Researcher: The target is a VWFC domain of the Drosophila dorsal-ventral patterning protein Sog. What is the site like?

Modeller: It spans strands and loops, mixing charged side chains with a hydrophobic, proline-rich stretch. All structures and binding effects here, however plausible, are computed rather than measured.

Researcher: The target sequence is: RGCRLGEQFHPAGASWHPFLPPNGFDTCTTCSCDPLTLEIRCPRLVCPPLQCSEKLAYRPDKKACCKICP

The starting minibinder, 93 residues long, is: SLSPEERRRIREEWIEQVTPMVIRKLKRHGLDLTPEEIREVASIYVIYTANALIDGGKPYSQLSPAEKEEFERSSEGIIYDARQWLKARAARQ

Predicted complex (target, then binder):
């Protein structure tokens, strides 16, 4: 059991990030295959407000959706 | 709050409404897909790019002309998905 999306198959309960060229995987969006309804939902992460100037903020790694403050 | 049926209906409206843009873009890139394959590519595009609006209950028809133009400008993923589909089709023979 699972969700089909084009040529991809995702088992029930699976989670993944969409691949969106040219930037690659969109780590701000997490898609999942709902194990009860077998529907795909792709909520977008809402980053918390920064407590510092944007020029001081950084992503802890290349795949992080949200910036953090030092 | 949206029921699963309402969300599905709004998503299907999105797919239908963006399909002409998908067709134009595929033709500009010389990609030859069947109508069913075009719908699959449009579905992937909609699920990945419009999910927040669909979850919020906003059908494509409620977008302003400027919003519709922005979705068309940001559709590079359509070509990637279409090429992946063609690759899979070729592998099946």
């Amino acid at each position: 059991r699972g969700c089909r999306l084009g040529e991809q198959f995702h088992p029930a309960g699976a989670s993944w990030h969409p691949f969106l060229p040219p930037n690659g995987f969109d780590t701000c969006t997490t898609c999942s295959c709902d194990p009860l309804t077998l529907e795909i939902r792709c909520p977008r992460l809402v980053c918390p407000p920064l407590q510092c100037s944007e020029k001081l903020a950084y992503r802890p790694d290349k795949k992080a959706c949200c910036k953090i403050c030092p | 709050s949206l029921s699963p049926e309402e969300r599905r209906r709004i998503r299907e409206e999105w797919i239908e409404q963006v399909t002409p843009m998908v067709i134009r873009k595929l033709k500009r890139h010389g990609l030859d897909l069947t109508p069913e394959e075009i719908r699959e590519v449009a579905s992937i595009y909609v699920i990945y790019t419009a999910n927040a609006l669909i979850d919020g209950g906003k059908p494509y028809s409620q977008l302003s002309p400027a919003e519709k133009e922005e979705f068309e400008r940001s559709s590079e993923g359509i070509i990637y998905d279409a090429r992946q589909w063609l690759k899979a089709r070729a592998a099946r023979q």

Do the binder mutations Leu53Ala in helix 2 and Tyr80Gly in helix 3 strengthen binding?

Modeller: No, predicted binding weakens. Neither the start nor this variant has a reliable placement on the target, so I cannot assign old or new contacts.

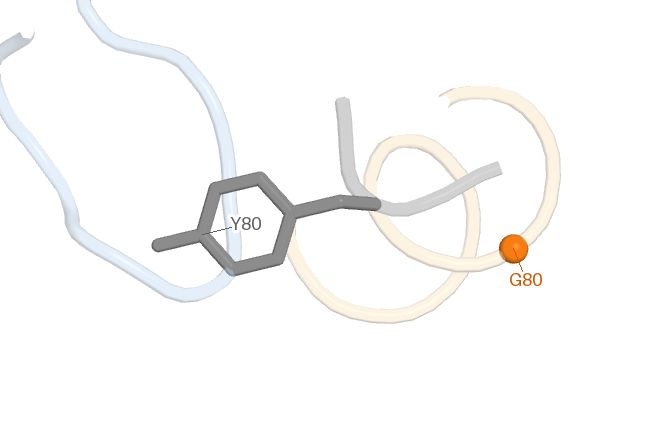
Tyr80Gly, with the old binder overlaid on the new pose: old side chains are gray, new ones orange and target residues blue, though none is close enough here. Throughout, dashed lines are the polar contacts of just the one model drawn; the discussion ignores those that don't recur across predictions.

Researcher: Is the variant with Pro4Lys and Arg11Leu, both in helix 1, a stronger binder than the start?

Modeller: No, it is predicted to be weaker, and its placement remains uncertain.

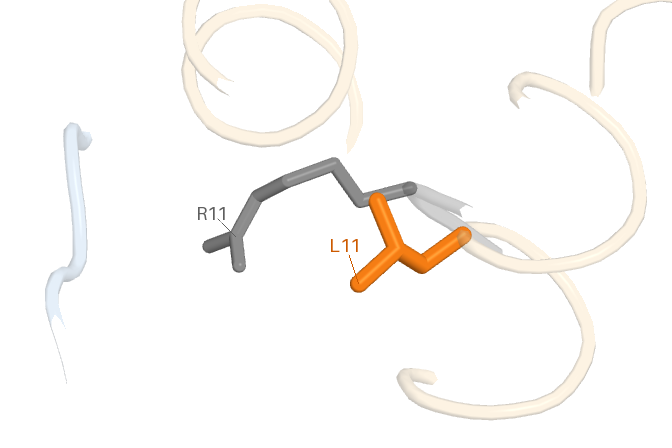
Arg11Leu, with the old binder overlaid and no target residue near enough to draw.

Researcher: Ser43Arg in helix 2 with Gly77His in helix 3: keep or toss?

Modeller: Toss; modelled binding worsens, with no dependable contacts to explain why.

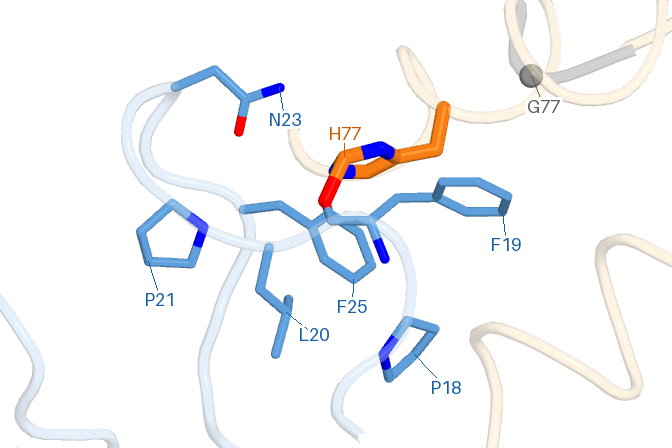
Gly77His beside target Phe19, Leu20 and Pro21.

Researcher: Does the variant with Arg7Trp in helix 1 and Asn51Ile in helix 2 bind less or more avidly?

Modeller: Probably less avidly, by prediction. Both side chains become more hydrophobic, but no clear binding arrangement emerges.

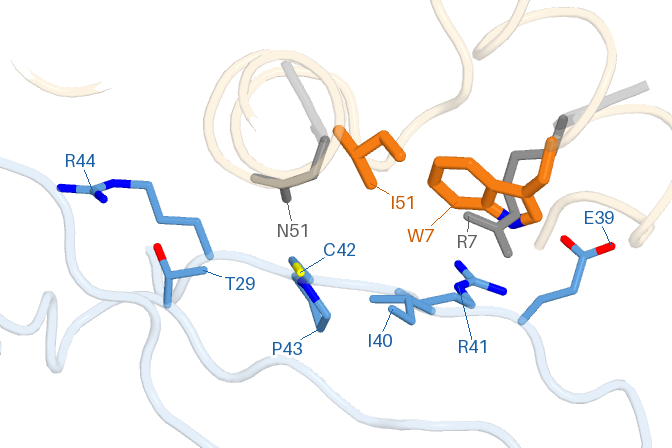
Arg7Trp and Asn51Ile near target Glu39, Arg41 and Cys42.

Researcher: Should I expect a boost from Glu40His in helix 2 and Trp85Asn in helix 3?

Modeller: No, expect a decline. An acid and a large aromatic ring are removed, but their roles cannot be read from such uncertain structures.

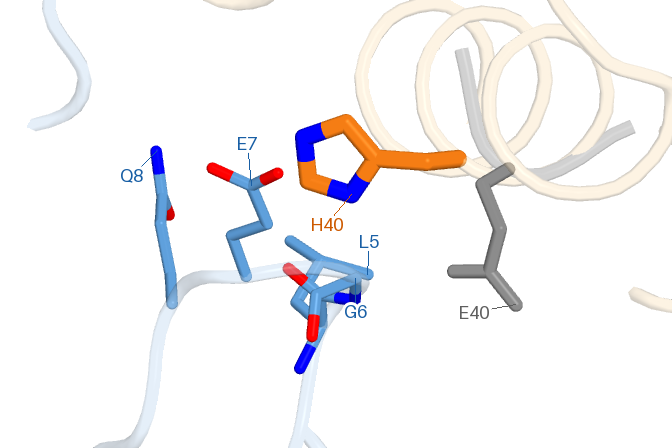
Glu40His near target Leu5, Gly6 and Glu7.

Researcher: Does Tyr48Ser in helix 2, with Trp85His, bring stronger binding?

Modeller: No, computed binding weakens. Both side chains shrink, and the binder still has no settled position.

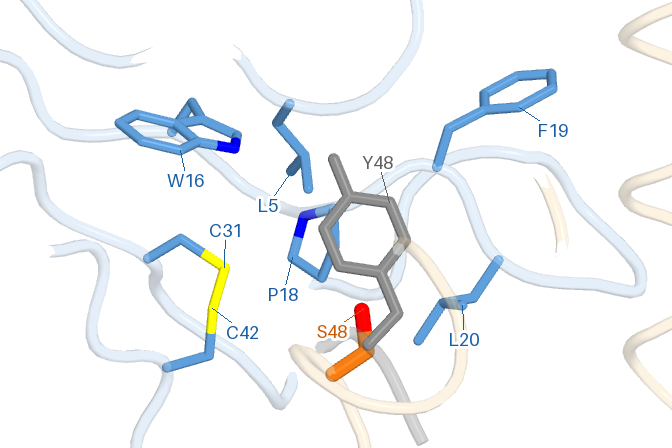
Tyr48Ser among target Trp16, Pro18 and Leu20.

Researcher: Is the helix 2 variant with Ile44Gln and Tyr48Ile a stronger binder?

Modeller: No, weaker in the prediction, again without trustworthy contacts. The start remains the best design so far.

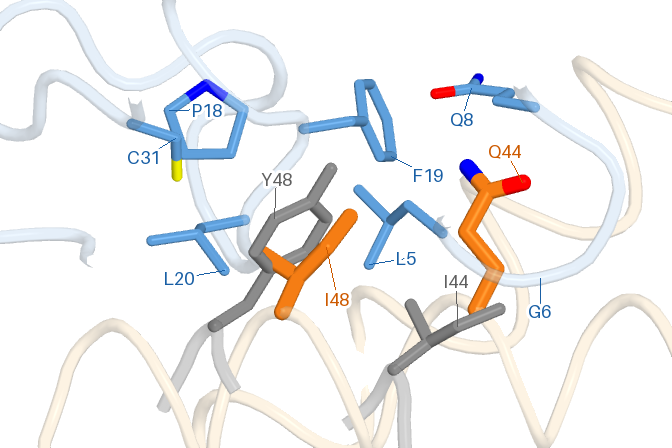
Tyr48Ile and Ile44Gln near target Leu5, Gly6 and Leu20.

Researcher: Gly77His with Asp81Tyr, both in helix 3: keep or toss?

Modeller: Keep; predicted binding improves greatly, and the binder now docks in a well-defined way. His77 rests against target Leu20 and Pro21, while Tyr81 hydrogen-bonds to the backbone of target Phe19. Rings plausibly suit this hydrophobic loop better than a glycine and an acid. Gly77His brought no gain alongside Ser43Arg, which hints that Tyr81 matters, but neither mutation appears alone.

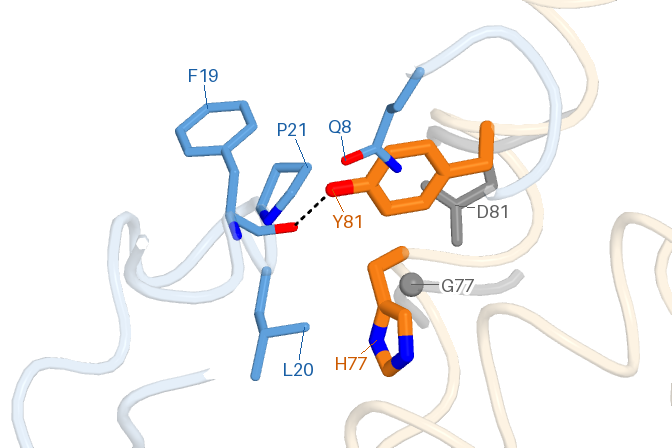
Gly77His and Asp81Tyr beside target Phe19, Leu20 and Pro21.

Researcher: In that design, binder Asp55 forms a salt bridge with target Arg41, and binder Glu76 grazes target Pro21 and Pro22. With Asp55Glu and Glu76Lys, does it bind less or more avidly?

Modeller: Slightly more avidly, as modelled, so both carry forward. Glu55 keeps the bridge, and Lys76 lies against target Pro22. Elsewhere, binder Arg11 pairs with target Glu39, while binder Ile47 and Tyr48 meet target Ile40 and Cys42, respectively. The gain may reflect a generally snugger fit.

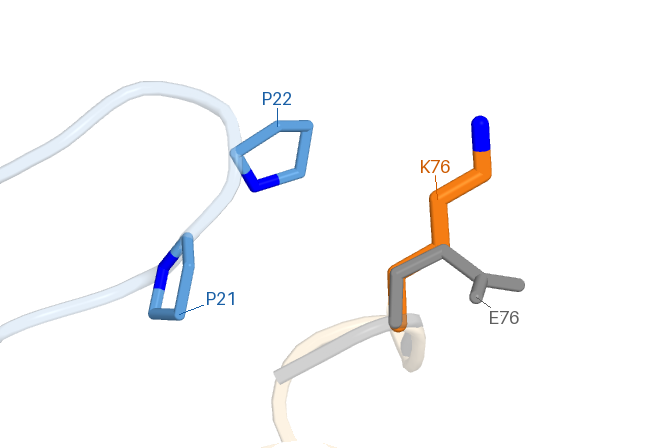
Glu76Lys beside target Pro21 and Pro22.

Researcher: Binder Asn51 touches target Cys42 and hydrogen-bonds to its backbone; Lys58, in a binder loop, has no steady partner. Should I expect Asn51Gly with Lys58Tyr to boost binding?

Modeller: No, expect little change, so neither is kept. Gly51 only brushes Cys42, and Tyr58 finds no lasting contact. A new backbone hydrogen bond between binder Ala52 and target Cys42 may compensate, as binder Ile47 and Tyr48 shift partners.

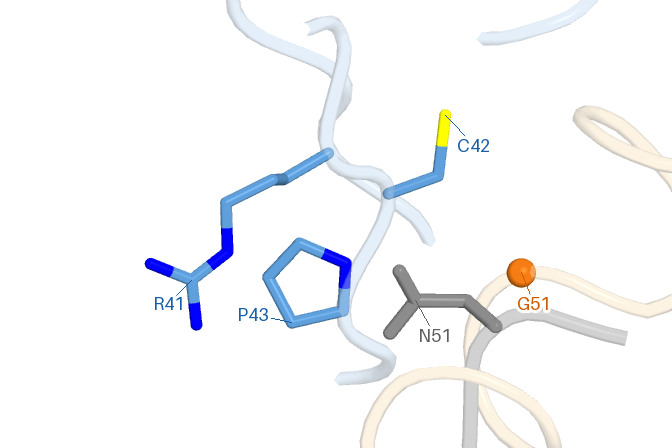
Asn51Gly beside target Arg41, Cys42 and Pro43.

Researcher: Binder His77 contacts target Leu20 and Pro21, and binder Ala88 contacts target Glu7. Do His77Ile and Ala88Arg strengthen binding?

Modeller: No; predicted binding roughly matches the best design so far, which stands. Ile77 holds only Leu20, and Arg88 touches Glu7 without forming a salt bridge. Binder Gln84 gains contact with target Glu7, while binder Glu40 loses its bridge to target Arg4, so gains and losses may cancel.

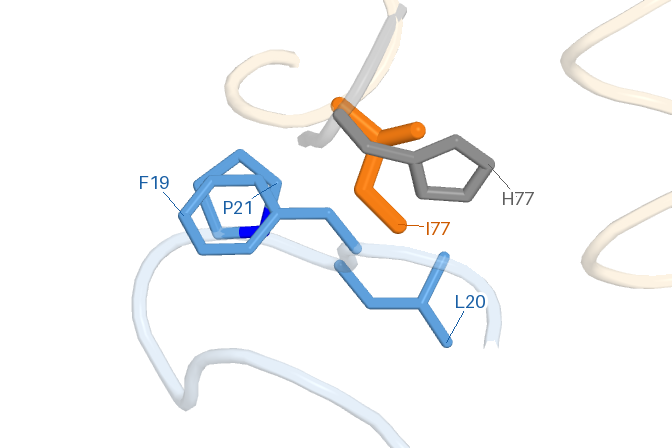
His77Ile beside target Phe19, Leu20 and Pro21.

Researcher: Binder Arg7 bridges to target Glu39 and lies against target Arg41 despite their like charges. Binder Tyr80 covers target Phe19 and Pro21. Is the variant with Arg7Ser and Tyr80Leu stronger?

Modeller: No, it is predicted to be far weaker, and reliable docking is lost. Serine lacks arginine's reach and charge, and leucine lacks tyrosine's flat ring. Either loss, or both, could be responsible.

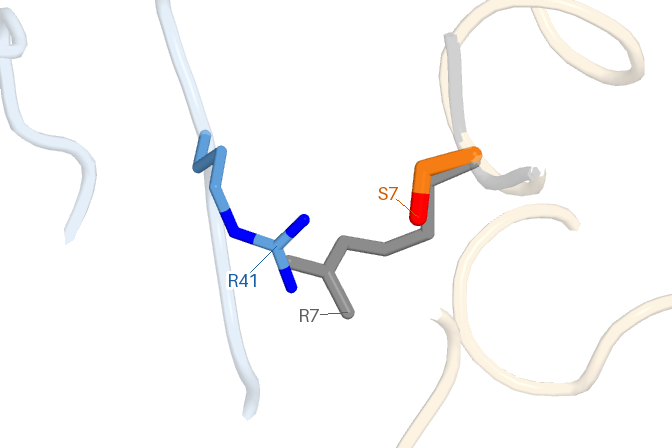
Arg7Ser near target Arg41, with the old binder overlaid on the new pose.

Researcher: Ala52Asn in helix 2 and Pro59Ala in a loop replace binder residues with no consistent target contact. Keep or toss?

Modeller: Keep; computed binding improves, making this the best design so far. Asn52 leans on target Arg44 and hydrogen-bonds to its backbone, and binder Asn51 now also touches target Pro43. Ala59 remains unengaged. The amide plausibly extends the interface along exposed backbone, though an effect of the loop change cannot be excluded.

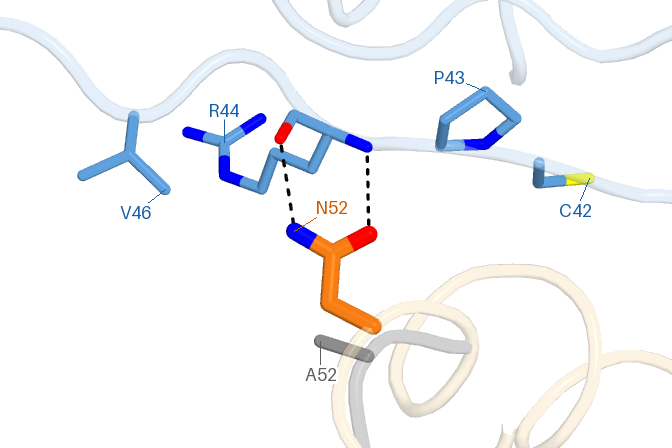
Ala52Asn beside target Cys42, Pro43 and Arg44.

Researcher: Binder Ser43 has no stable contact, whereas Tyr48 nestles among target Leu5, Pro18, Leu20, Cys31 and Cys42 and hydrogen-bonds to target Trp16. Does the variant with Ser43Arg and Tyr48Leu bind less or more avidly?

Modeller: About equally avidly, by prediction, and it is set aside. Leu48 retains only Pro18 and Leu20. However, Arg43 and binder Glu40 hydrogen-bond to the backbone at target Arg4 and Gly6, respectively, perhaps offsetting the emptier pocket.

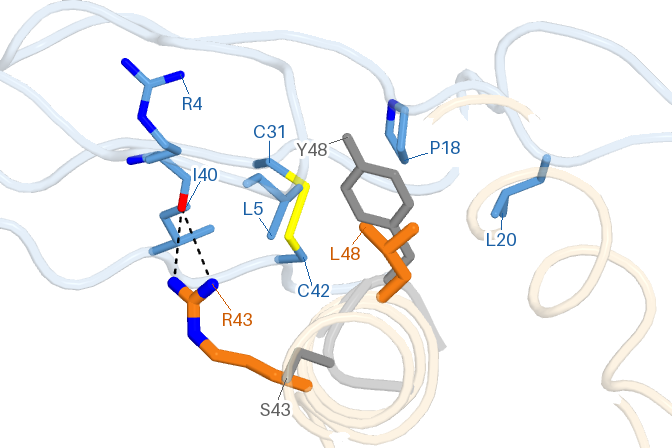
Tyr48Leu and Ser43Arg near target Arg4, Pro18 and Leu20.

Researcher: Binder Glu40 pairs with target Arg4, and binder Trp85 lies over target Gly6 and Glu7. Should I expect a boost from Glu40His with Trp85Lys?

Modeller: No, expect essentially no change; neither carries forward. His40 has no steady partner, while Lys85 forms a salt bridge with Glu7. One charge pair seems to replace another.

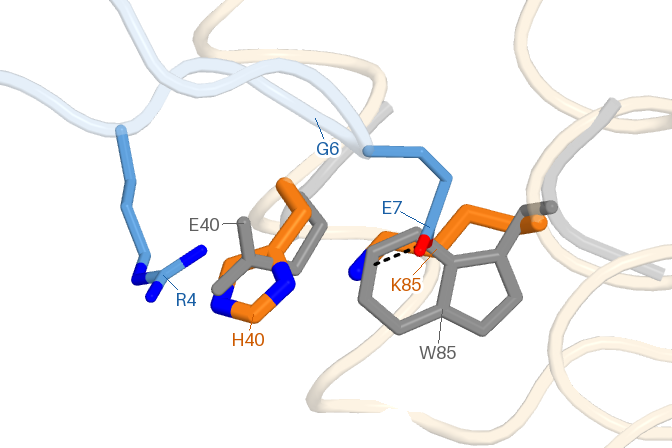
Trp85Lys and Glu40His near target Arg4, Gly6 and Glu7.

Researcher: Arg7Tyr and Tyr48Met alter the binder's bridge to target Glu39 and its ring in the pocket by target Trp16. Do they bring stronger binding?

Modeller: No, predicted binding weakens sharply. Tyr7 touches only target Arg41, and Met48 only target Pro18 and Leu20. Binder Arg11 also loses its bridge to Glu39, although binder Arg8 gains one, and binder Asn51 loses its hydrogen bond. Leucine at 48 gave up the same pocket contacts in a variant that held level, so losing Arg7 may matter more, but the accompanying mutations cloud that comparison.

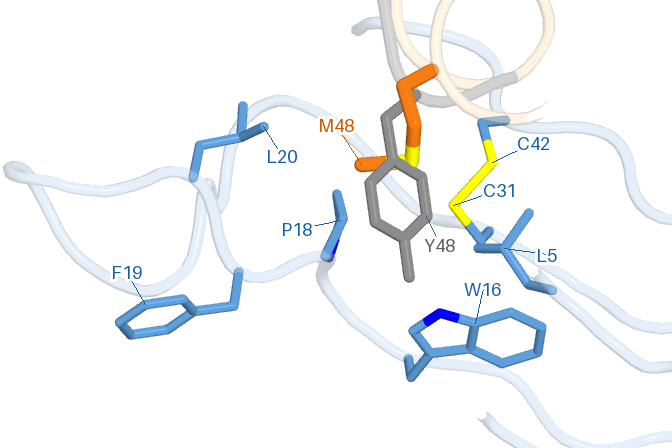
Tyr48Met among target Trp16, Pro18 and Leu20.

Researcher: Binder Ile44 touches target Leu5 and Gly6; binder Asn51 hydrogen-bonds to target Cys42 and touches Pro43 beside it. Is the variant with Ile44Leu and Asn51Trp stronger?

Modeller: No, weaker as modelled. Leu44 keeps only Leu5. Trp51 spreads across target Ile40 through Pro43, but the hydrogen bond disappears, as do binder Arg7's contacts with target Glu39 and Arg41. The bulky ring may displace polar interactions worth more than its added packing.

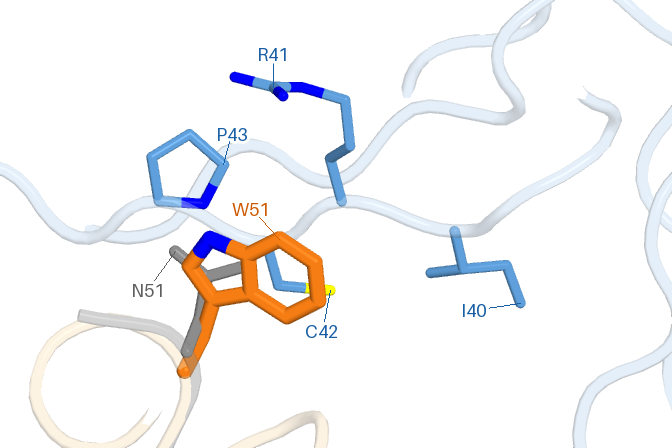
Asn51Trp beside target Ile40, Arg41, Cys42 and Pro43.

Researcher: Which design is best overall?

Modeller: The one carrying Ala52Asn, Asp55Glu, Pro59Ala, Glu76Lys, Gly77His and Asp81Tyr, predicted to bind far better than the start: SLSPEERRRIREEWIEQVTPMVIRKLKRHGLDLTPEEIREVASIYVIYTANNLIEGGKAYSQLSPAEKEEFERSSKHIIYYARQWLKARAARQ

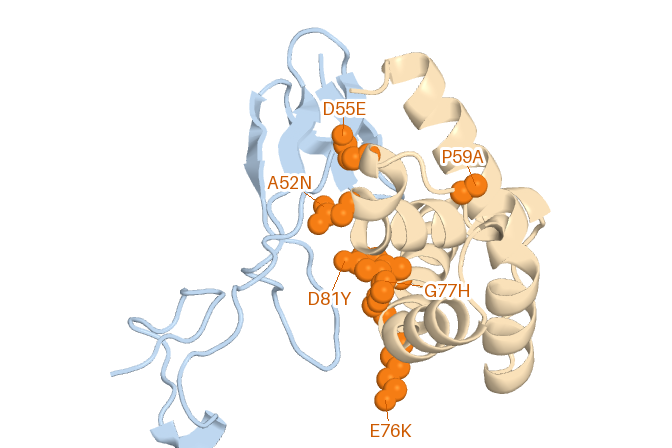
The final complex, with the target pale blue, the binder pale orange and side chains that differ from the start as orange spheres.

Researcher: What does this target want from a binder?

Modeller: The predictions favor rings against the target's Phe19 to Pro21 loop, supplied by binder His77, Tyr80 and Tyr81, with Lys76 alongside. On helix 2, Tyr48 fills the hydrophobic pocket, Ile44 and Ile47 add nonpolar packing, and the amides of Asn51 and Asn52 bond to target backbone. Complementary charges surround these: binder Arg7 and Arg11 meet target Glu39, while binder Glu40, Glu55 and Arg92 meet target Arg4, Arg41 and Glu7, respectively.

Some contacts look exchangeable when another takes their place. The predictions argue against removing Arg7 while trading away the ring at 48 or 80, and against adding bulk at 51 at the expense of polar contacts. Because the mutations come in pairs, these single-position preferences remain inferences.